Nanobody mutants against a gammaproteobacterial toxin

Target, a toxin from Gammaproteobacteria (possibly a single domain of it): MYELSEAAAKDIEQILQRSIVDFGLAQTEIYFHSLKTCLELLGENPGMGGGADDIRQGYRRFAHESHVIFYRASEQGILVVRILHKRMDANKHIEK

Starting nanobody, numbered sequentially along the chain: EVQLVESGGGLVQAGGSLRLSCVASGINIRGGRLAWYRQPPGNERDWVATIDGDLLFYADSVKGRFTVSRDNAKNTLYLQMNSLEPEDTATYYCWDSPTKIWGQGTLVTVSS

Folding the sequences together gives this model.
């Protein structure tokens, strides 16, 4: 199982809003289902991503489509910290 | 009764390829969520890949080398494994998410 930080929840909202504008509602529903399935798998298998200690100790990352999911272990599985576009500099967008 | 039967494992040299099969009976796998897991000798079972409808997901350690697919007519899940490394040595298991049923596994040994 997975939990979203407030920042990650806002990231998802912004991703979906942009997707609706760029690609329409039907395509956005497909992408949202894909993203949700990915997050469920990460919650069930926290080790499936790679290490992200270069960003912050204990963080992991997993690439999904054009985004990277940053997360860490939590009591309930994982906490999703951010979901950033592949071209964004994670060091500038992930708080300590 | 739901049953998953893996096959296609064997001994292969590093850099080689294998294709694993998982034949399902008692369920129709069309559109469903199914996965491959592997258990290296003396270690815990690790997730490898998932197919859910047309969606494909891979562990970072196998991304670009392994491909999961399904053949609905044969009710069979596949795992194509390329560029095999000794670290890929494990017993590979097929898993069906809705029923929570595991196959019995097929052993893959990658020699250096």
């Amino acid at each position: 199982m997975y939990e979203l930080s407030e920042a990650a929840a806002k990231d998802i909202e912004q991703i979906l809003q942009r997707s609706i504008v760029d690609f329409g509602l039907a395509q956005t529903e497909i992408y949202f289902h894909s993203l949700k399935t990915c997050l469920e798998l990460l919650g069930e298998n926290p080790g499936m991503g790679g290490g992200a200690d270069d960003i912050r100790q204990g963080y992991r990352r997993f690439a999904h489509e054009s985004h990277v999911i940053f997360y860490r272990a939590s009591e309930q599985g994982i906490l999703v910290v951010r979901i950033l576009h592949k071209r964004m500099d994670a060091n500038k967008h992930i708080e300590k | 009764e739901v049953q998953l039967v893996e096959s296609g494992g064997g001994l292969v040299q590093a850099g080689g390829s294998l294709r694993l099969s998982c034949v399902a009976s008692g369920i129709n796998i069309r559109g469903g969520r199914l996965a491959w897991y592997r258990q290296p000798p003396g270690n815990e079972r690790d997730w490898v890949a998932t197919i859910d409808g047309d969606l494909l997901f891979y562990a970072d350690s196998v991304k670009g080398r392994f491909t999961v697919s399904r053949d609905n007519a044969k009710n069979t899940l596949y795992l194509q494994m390329n560029s095999l490394e000794p670290e890929d040595t494990a017993t590979y298991y097929c898993w069906d998410s809705p029923t929570k049923i595991w196959g019995q596994g097929t052993l893959v040994t990658v020699s250096s």

All structures and binding outcomes here were computational predictions, and none was measured.

1. The F57L mutant was predicted to perform worse against the target than the parent sequence, at this point the starting nanobody. In CDR2, F57 had rested against the target's helical residues T37, C38 and L41, whereas the mutant could not be placed reliably. Leucine is also hydrophobic, so the ring's size or flat shape probably mattered. The swap was dropped.

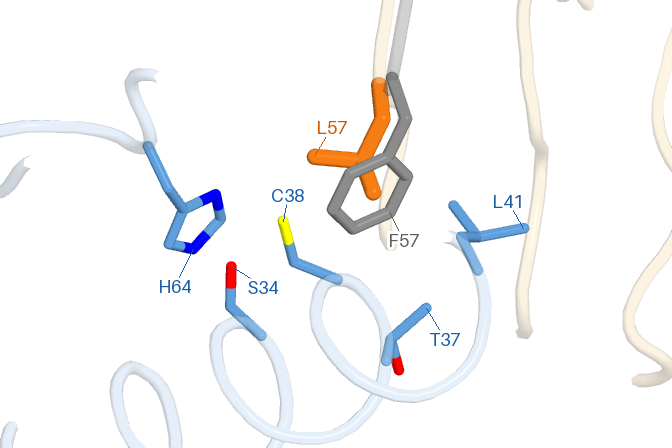
F57L, with the old side chain in gray, the new one in orange, and target S34, T37, C38, L41 and H64 in blue. Dashes in these pictures mark polar contacts in a single prediction; a bond that most other predictions lack is treated as absent in the text.

2. F57Y+Y58G likely made the nanobody a looser binder in the model, and was discarded. It added a hydroxyl to the ring lying on target T37, C38 and L41 and removed a CDR2 side chain that had grazed target F62. No dependable pose emerged, and either swap could have been responsible.

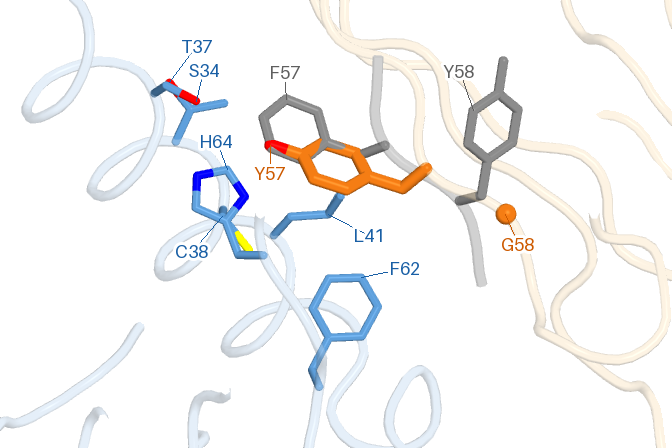
F57Y+Y58G, with target S34, T37, C38, L41, F62 and H64.

3. The D52N+F57L mutant's predicted grip was looser than before, so the parent sequence stood. D52 in CDR2 had only brushed target T37, and the mutant's placement was uncertain. Because F57L had already done harm alone, this said little about replacing the acid with a neutral amide.

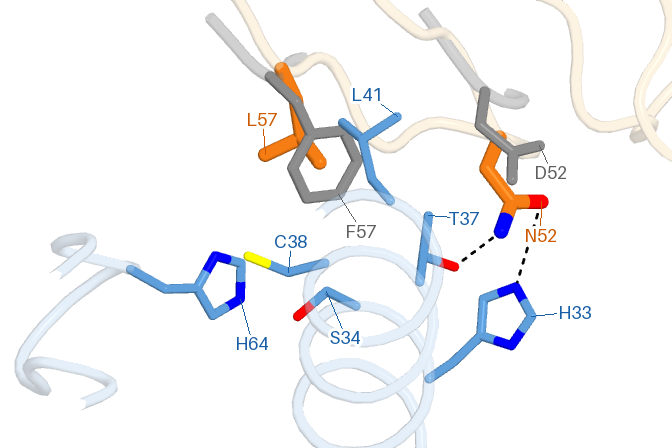
D52N+F57L, with target H33, S34, T37, C38, L41 and H64.

4. The R33K+Y58V form was computed to perform worse than the parent sequence and was set aside. R33 in CDR1 had formed a salt bridge with target E40, while Y58 had skimmed target F62. The mutant had no trustworthy pose. Lysine keeps the charge but lacks arginine's reach and broad hydrogen-bonding head, a possible cause that could not be separated from Y58V.

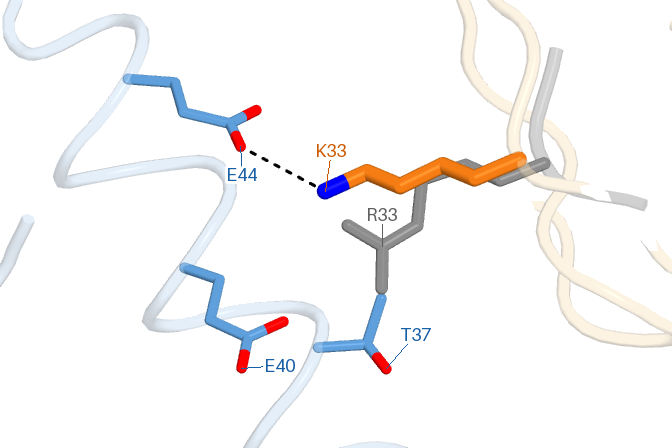
The R33K swap, with target T37, E40 and E44.

5. R30S was predicted to make binding neither tighter nor looser, and was not kept. Neither arginine nor serine at this CDR1 position held a lasting contact with the target, which probably explained why losing a long, charged side chain mattered so little.

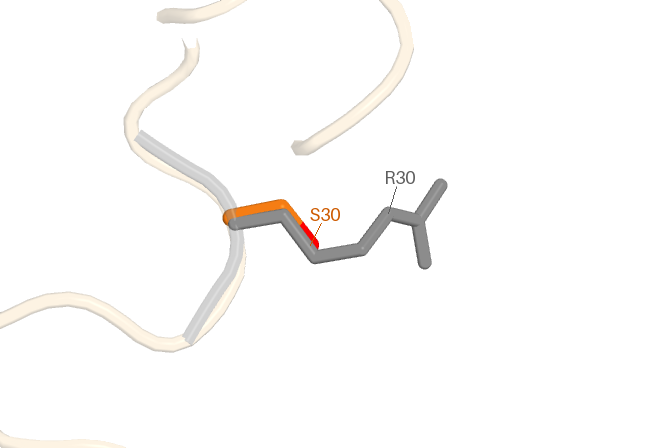
R30S, with the old binder overlaid on the new pose and no target residue near enough to draw.

6. The D52L mutant's modelled grip was looser than before, and the swap was rejected. Aspartate had made only glancing contact with target T37, yet with hydrophobic leucine the nanobody could not be positioned with confidence. So faint a contact did not explain the loss.

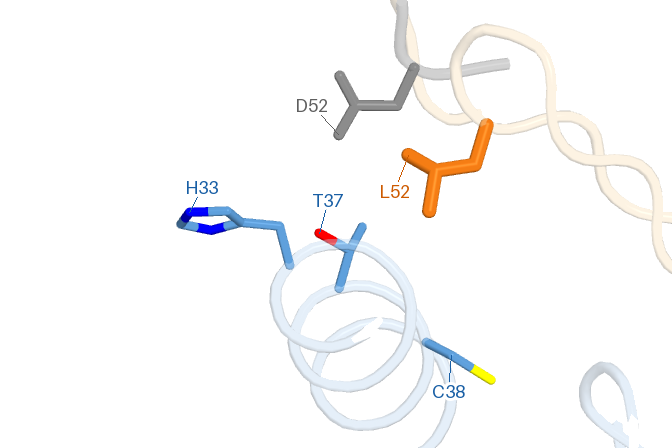
D52L, with target H33, T37 and C38.

7. The Y58I form performed on a par with the parent sequence in the prediction and was not adopted. Tyrosine's marginal contact with target F62 disappeared, and isoleucine made no stable replacement. The aromatic ring at binder position 58 therefore seemed dispensable.

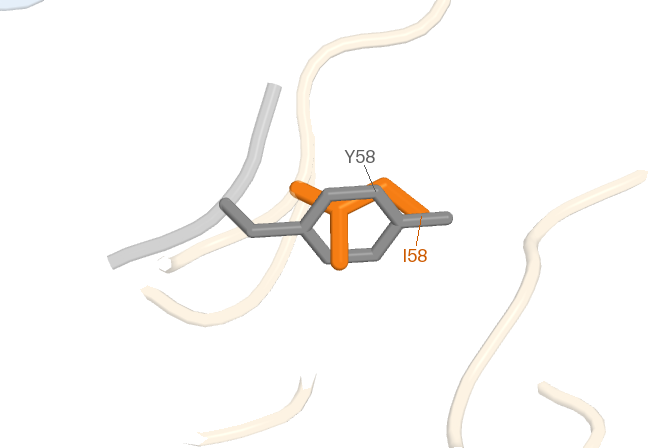
Y58I, with no target residue close enough to draw.

8. F57W was expected to make the nanobody a looser binder, so F57 stayed. Its fit against target T37, C38 and L41 gave way to an uncertain pose. Aromatic character alone was apparently not enough, and the larger indole may have been too bulky for this patch of helix.

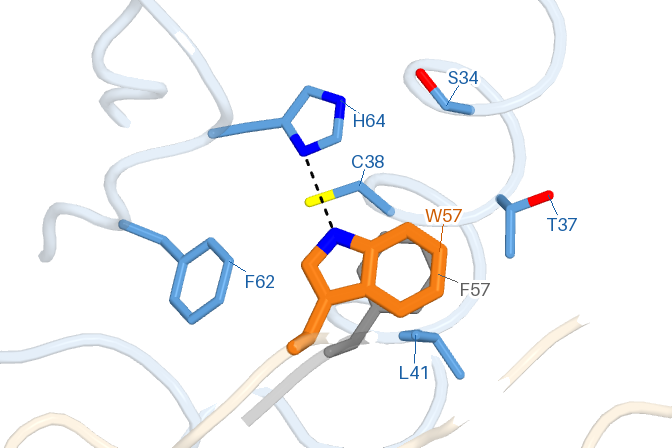
F57W, with target S34, T37, C38, L41, F62 and H64.

9. The F57K mutant's computed grip was looser than before, and it was discarded. No reliable arrangement replaced the ring's contacts with target T37, C38 and L41. A flexible chain ending in a charge probably suited this largely nonpolar surface poorly.

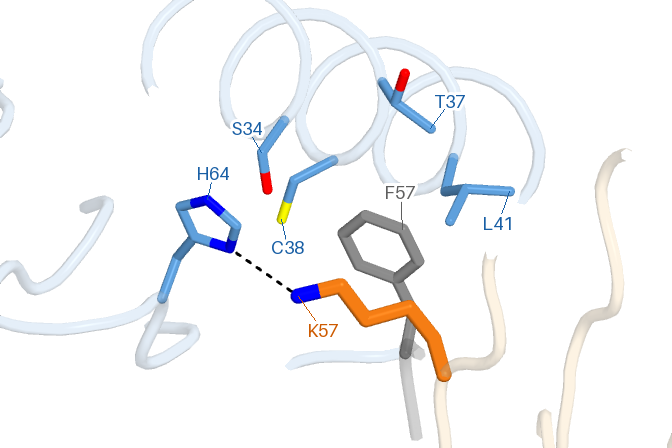
F57K, with target S34, T37, C38, L41 and H64.

10. The G32R+T99S form was predicted to perform better and became the parent sequence. Neither position 32 in CDR1 nor position 99 in CDR3 touched the target consistently, before or after, so the contacts left the gain unexplained. An effect on loop shape was possible, but neither swap could be credited alone.

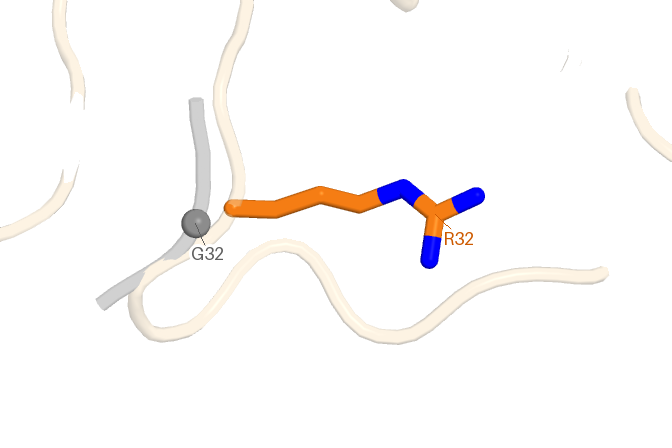
The G32R swap, with no target residue within drawing range.

11. T50G likely made the nanobody a tighter binder in the model, and was carried forward. Binder T50 in CDR2 had leaned on target L41, a contact that glycine gave up. Elsewhere, binder A59 settled against target M48, while binder D60 gained a backbone-to-backbone hydrogen bond with M48 and a contact with target G49. Removing the branched side chain may have let this neighboring stretch sit closer to the target.

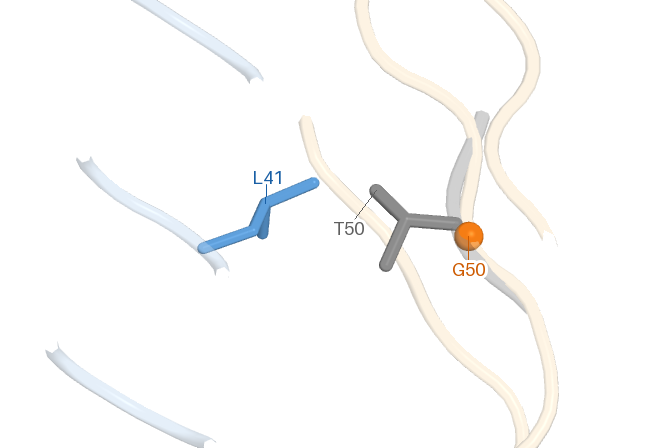
T50G, with target L41.

12. The L55H mutant's predicted grip was far looser than before, and leucine was retained. In the current parent sequence, L55 in CDR2 lay against target S34 and T37, but histidine reached only S34. The more polar, rigid ring probably could not reproduce leucine's fit against T37, whose methyl group offers a small nonpolar surface.

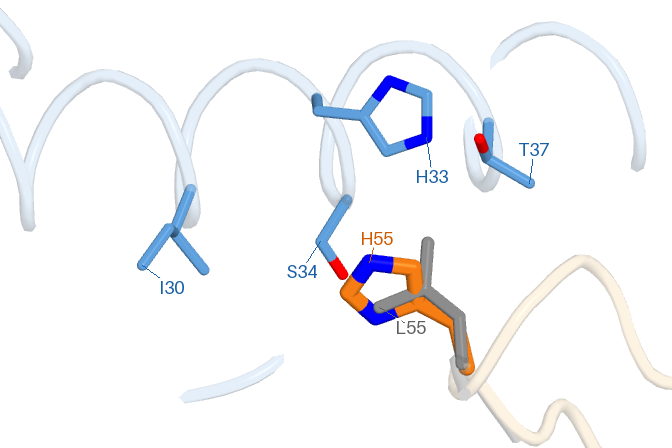
L55H, with target I30, H33, S34 and T37.

13. The Y58L form was computed to perform on a par with the parent sequence, which stayed unchanged. Leucine, like tyrosine, only grazed target F62. As with isoleucine, exchanging the ring for an aliphatic group at this edge of the interface seemed to matter little.

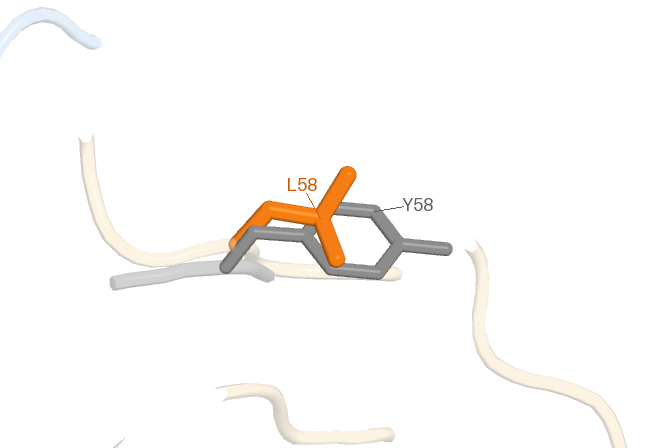
Y58L, with no target residue near enough to show.

14. D52Y left predicted binding neither tighter nor looser and was not taken forward. Aspartate's faint touch on target T37 was replaced by tyrosine lying against target L41, and the binder's framework W47 also reached L41. The added hydrophobic contact brought no clear net benefit in this parent sequence.

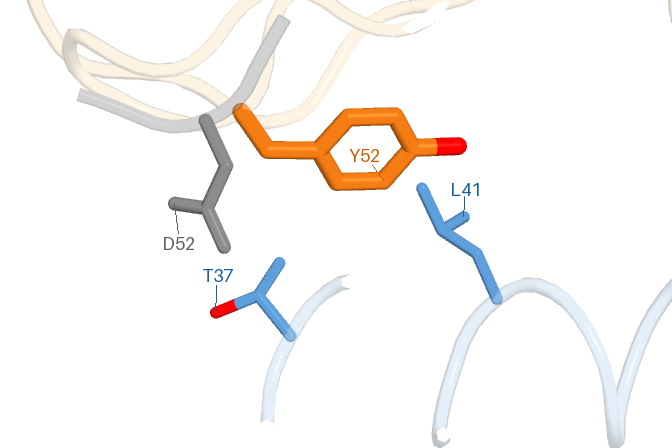
D52Y, with target T37 and L41.

15. The Y58T mutant's modelled grip was tighter than before, making it the new parent sequence. The small, polar threonine merely brushed target F62, as tyrosine had. Binder D60 lost a hydrogen bond to the backbone of target G50, and binder K63 lost its contact with F62. These changes did not account for the improvement.

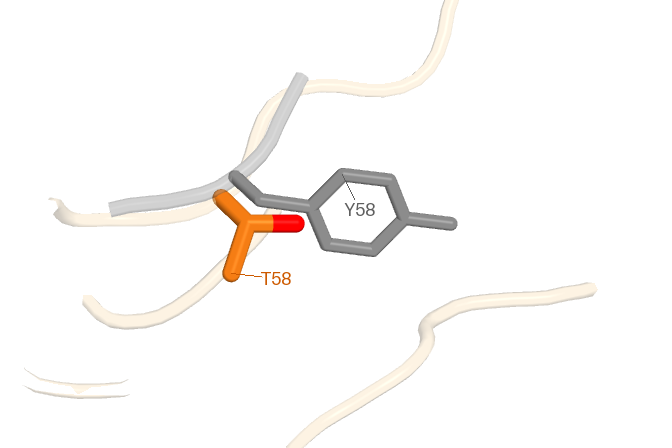
Y58T, with no target residue close enough to appear.

16. The D52Y+S97K form was predicted to outperform the parent sequence, and both swaps were kept. Binder position 52 traded contact with target T37 for L41, which binder W47 also engaged. In CDR3, S97 had lacked a steady partner, whereas the longer, positively charged K97 formed a salt bridge with target E44. The earlier neutral result for D52Y hinted that this bridge mattered, but the parent sequence had since changed and S97K was never tested alone.

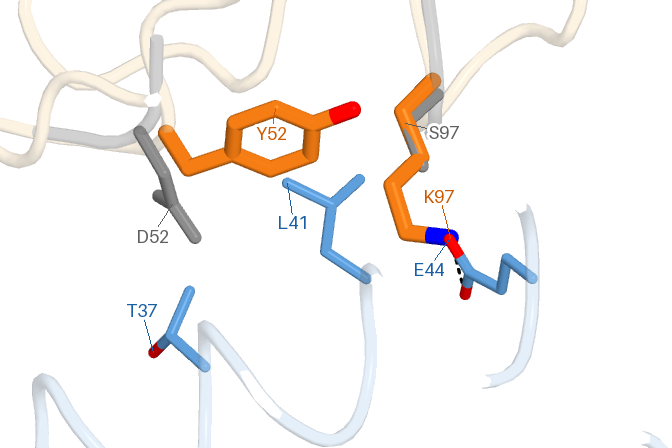
D52Y+S97K, with target T37, L41 and E44.

17. Y52D+T58Y was expected to make the nanobody a looser binder, and this double reversion was dropped. Binder position 52 moved from target L41 back to T37, while position 58 still just skimmed target F62. Binder R33 gained contact with target L41 and a salt bridge with E44, and binder D60 regained its hydrogen bond to the target G50 backbone. Those additions apparently did not compensate for losing Y52, T58 or both.

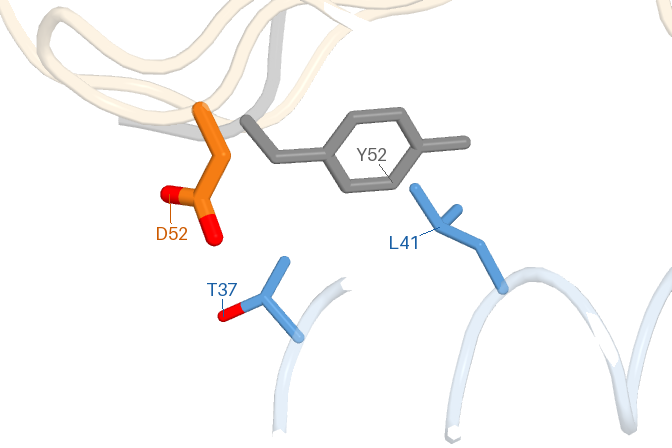
The Y52D swap, with target T37 and L41.

18. The F57D mutant's computed grip was far looser than before, and it was rejected. F57 had by now covered target T37, C38, L41 and H64, and with aspartate no credible placement remained. The swap probably both emptied this patch and put a charge where shedding water would be costly.

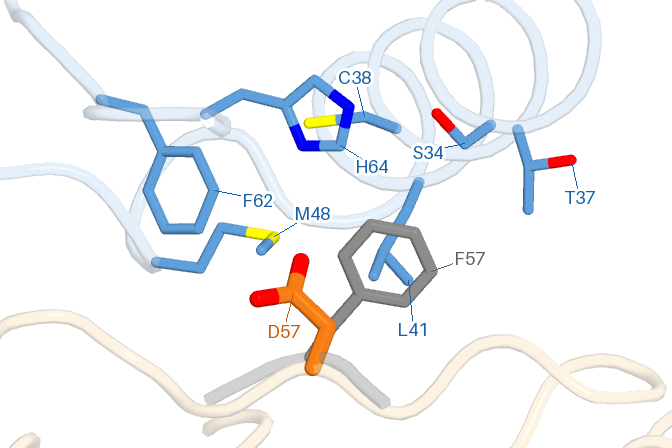
F57D overlaid on the earlier design's pose, with target S34, T37, C38, L41, M48, F62 and H64.

19. The L55Q form performed worse than the parent sequence in the prediction and was not kept. Leucine had touched both target S34 and T37. Glutamine stayed against S34 and hydrogen-bonded to it, but lost T37, as histidine had. The new polar bond seemed a poor exchange for nonpolar contact across both residues.

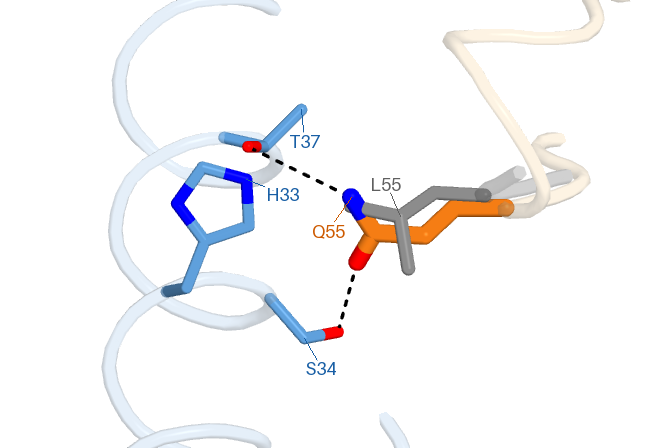
L55Q, with target H33, S34 and T37.

The best design was mutant 16, carrying G32R+T50G+D52Y+Y58T+S97K+T99S. It was predicted to bind far better than the starting nanobody, and its interface was modelled with confidence.

Final sequence: EVQLVESGGGLVQAGGSLRLSCVASGINIRGRRLAWYRQPPGNERDWVAGIYGDLLFTADSVKGRFTVSRDNAKNTLYLQMNSLEPEDTATYYCWDKPSKIWGQGTLVTVSS

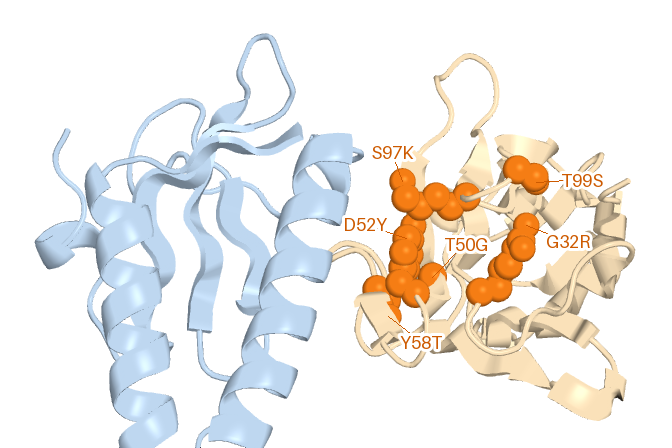
The final complex, with the target in pale blue, the binder in pale orange, and side chains that differ from the start as orange spheres.

The predictions favored a binder that covered the target's helical surface with well-fitted hydrophobic side chains from CDR2. Phenylalanine at binder position 57 lay over target T37, C38, L41 and H64, and leucine at 55 spanned target S34 and T37. Binder Y52 and W47 met at target L41, with W47 extending to N45 and M48. Glycine was preferred to threonine at binder position 50, apparently letting A59 and D60 engage target M48 and the loop after it.

Polar contacts completed the modelled interface: binder Y37 hydrogen-bonded to target N45, and binder K97 paired with target E44. Threonine was favored at binder position 58 for reasons the contacts did not reveal, while G32R+T99S and D52Y+S97K showed gains only as pairs.

The predictions argued against smaller, larger or charged replacements for binder F57, polar replacements for L55, and leucine at position 52. They also gave little reason to pursue extra contacts for their own sake, especially a hydrogen bond gained at the expense of the close nonpolar fit along the target helix.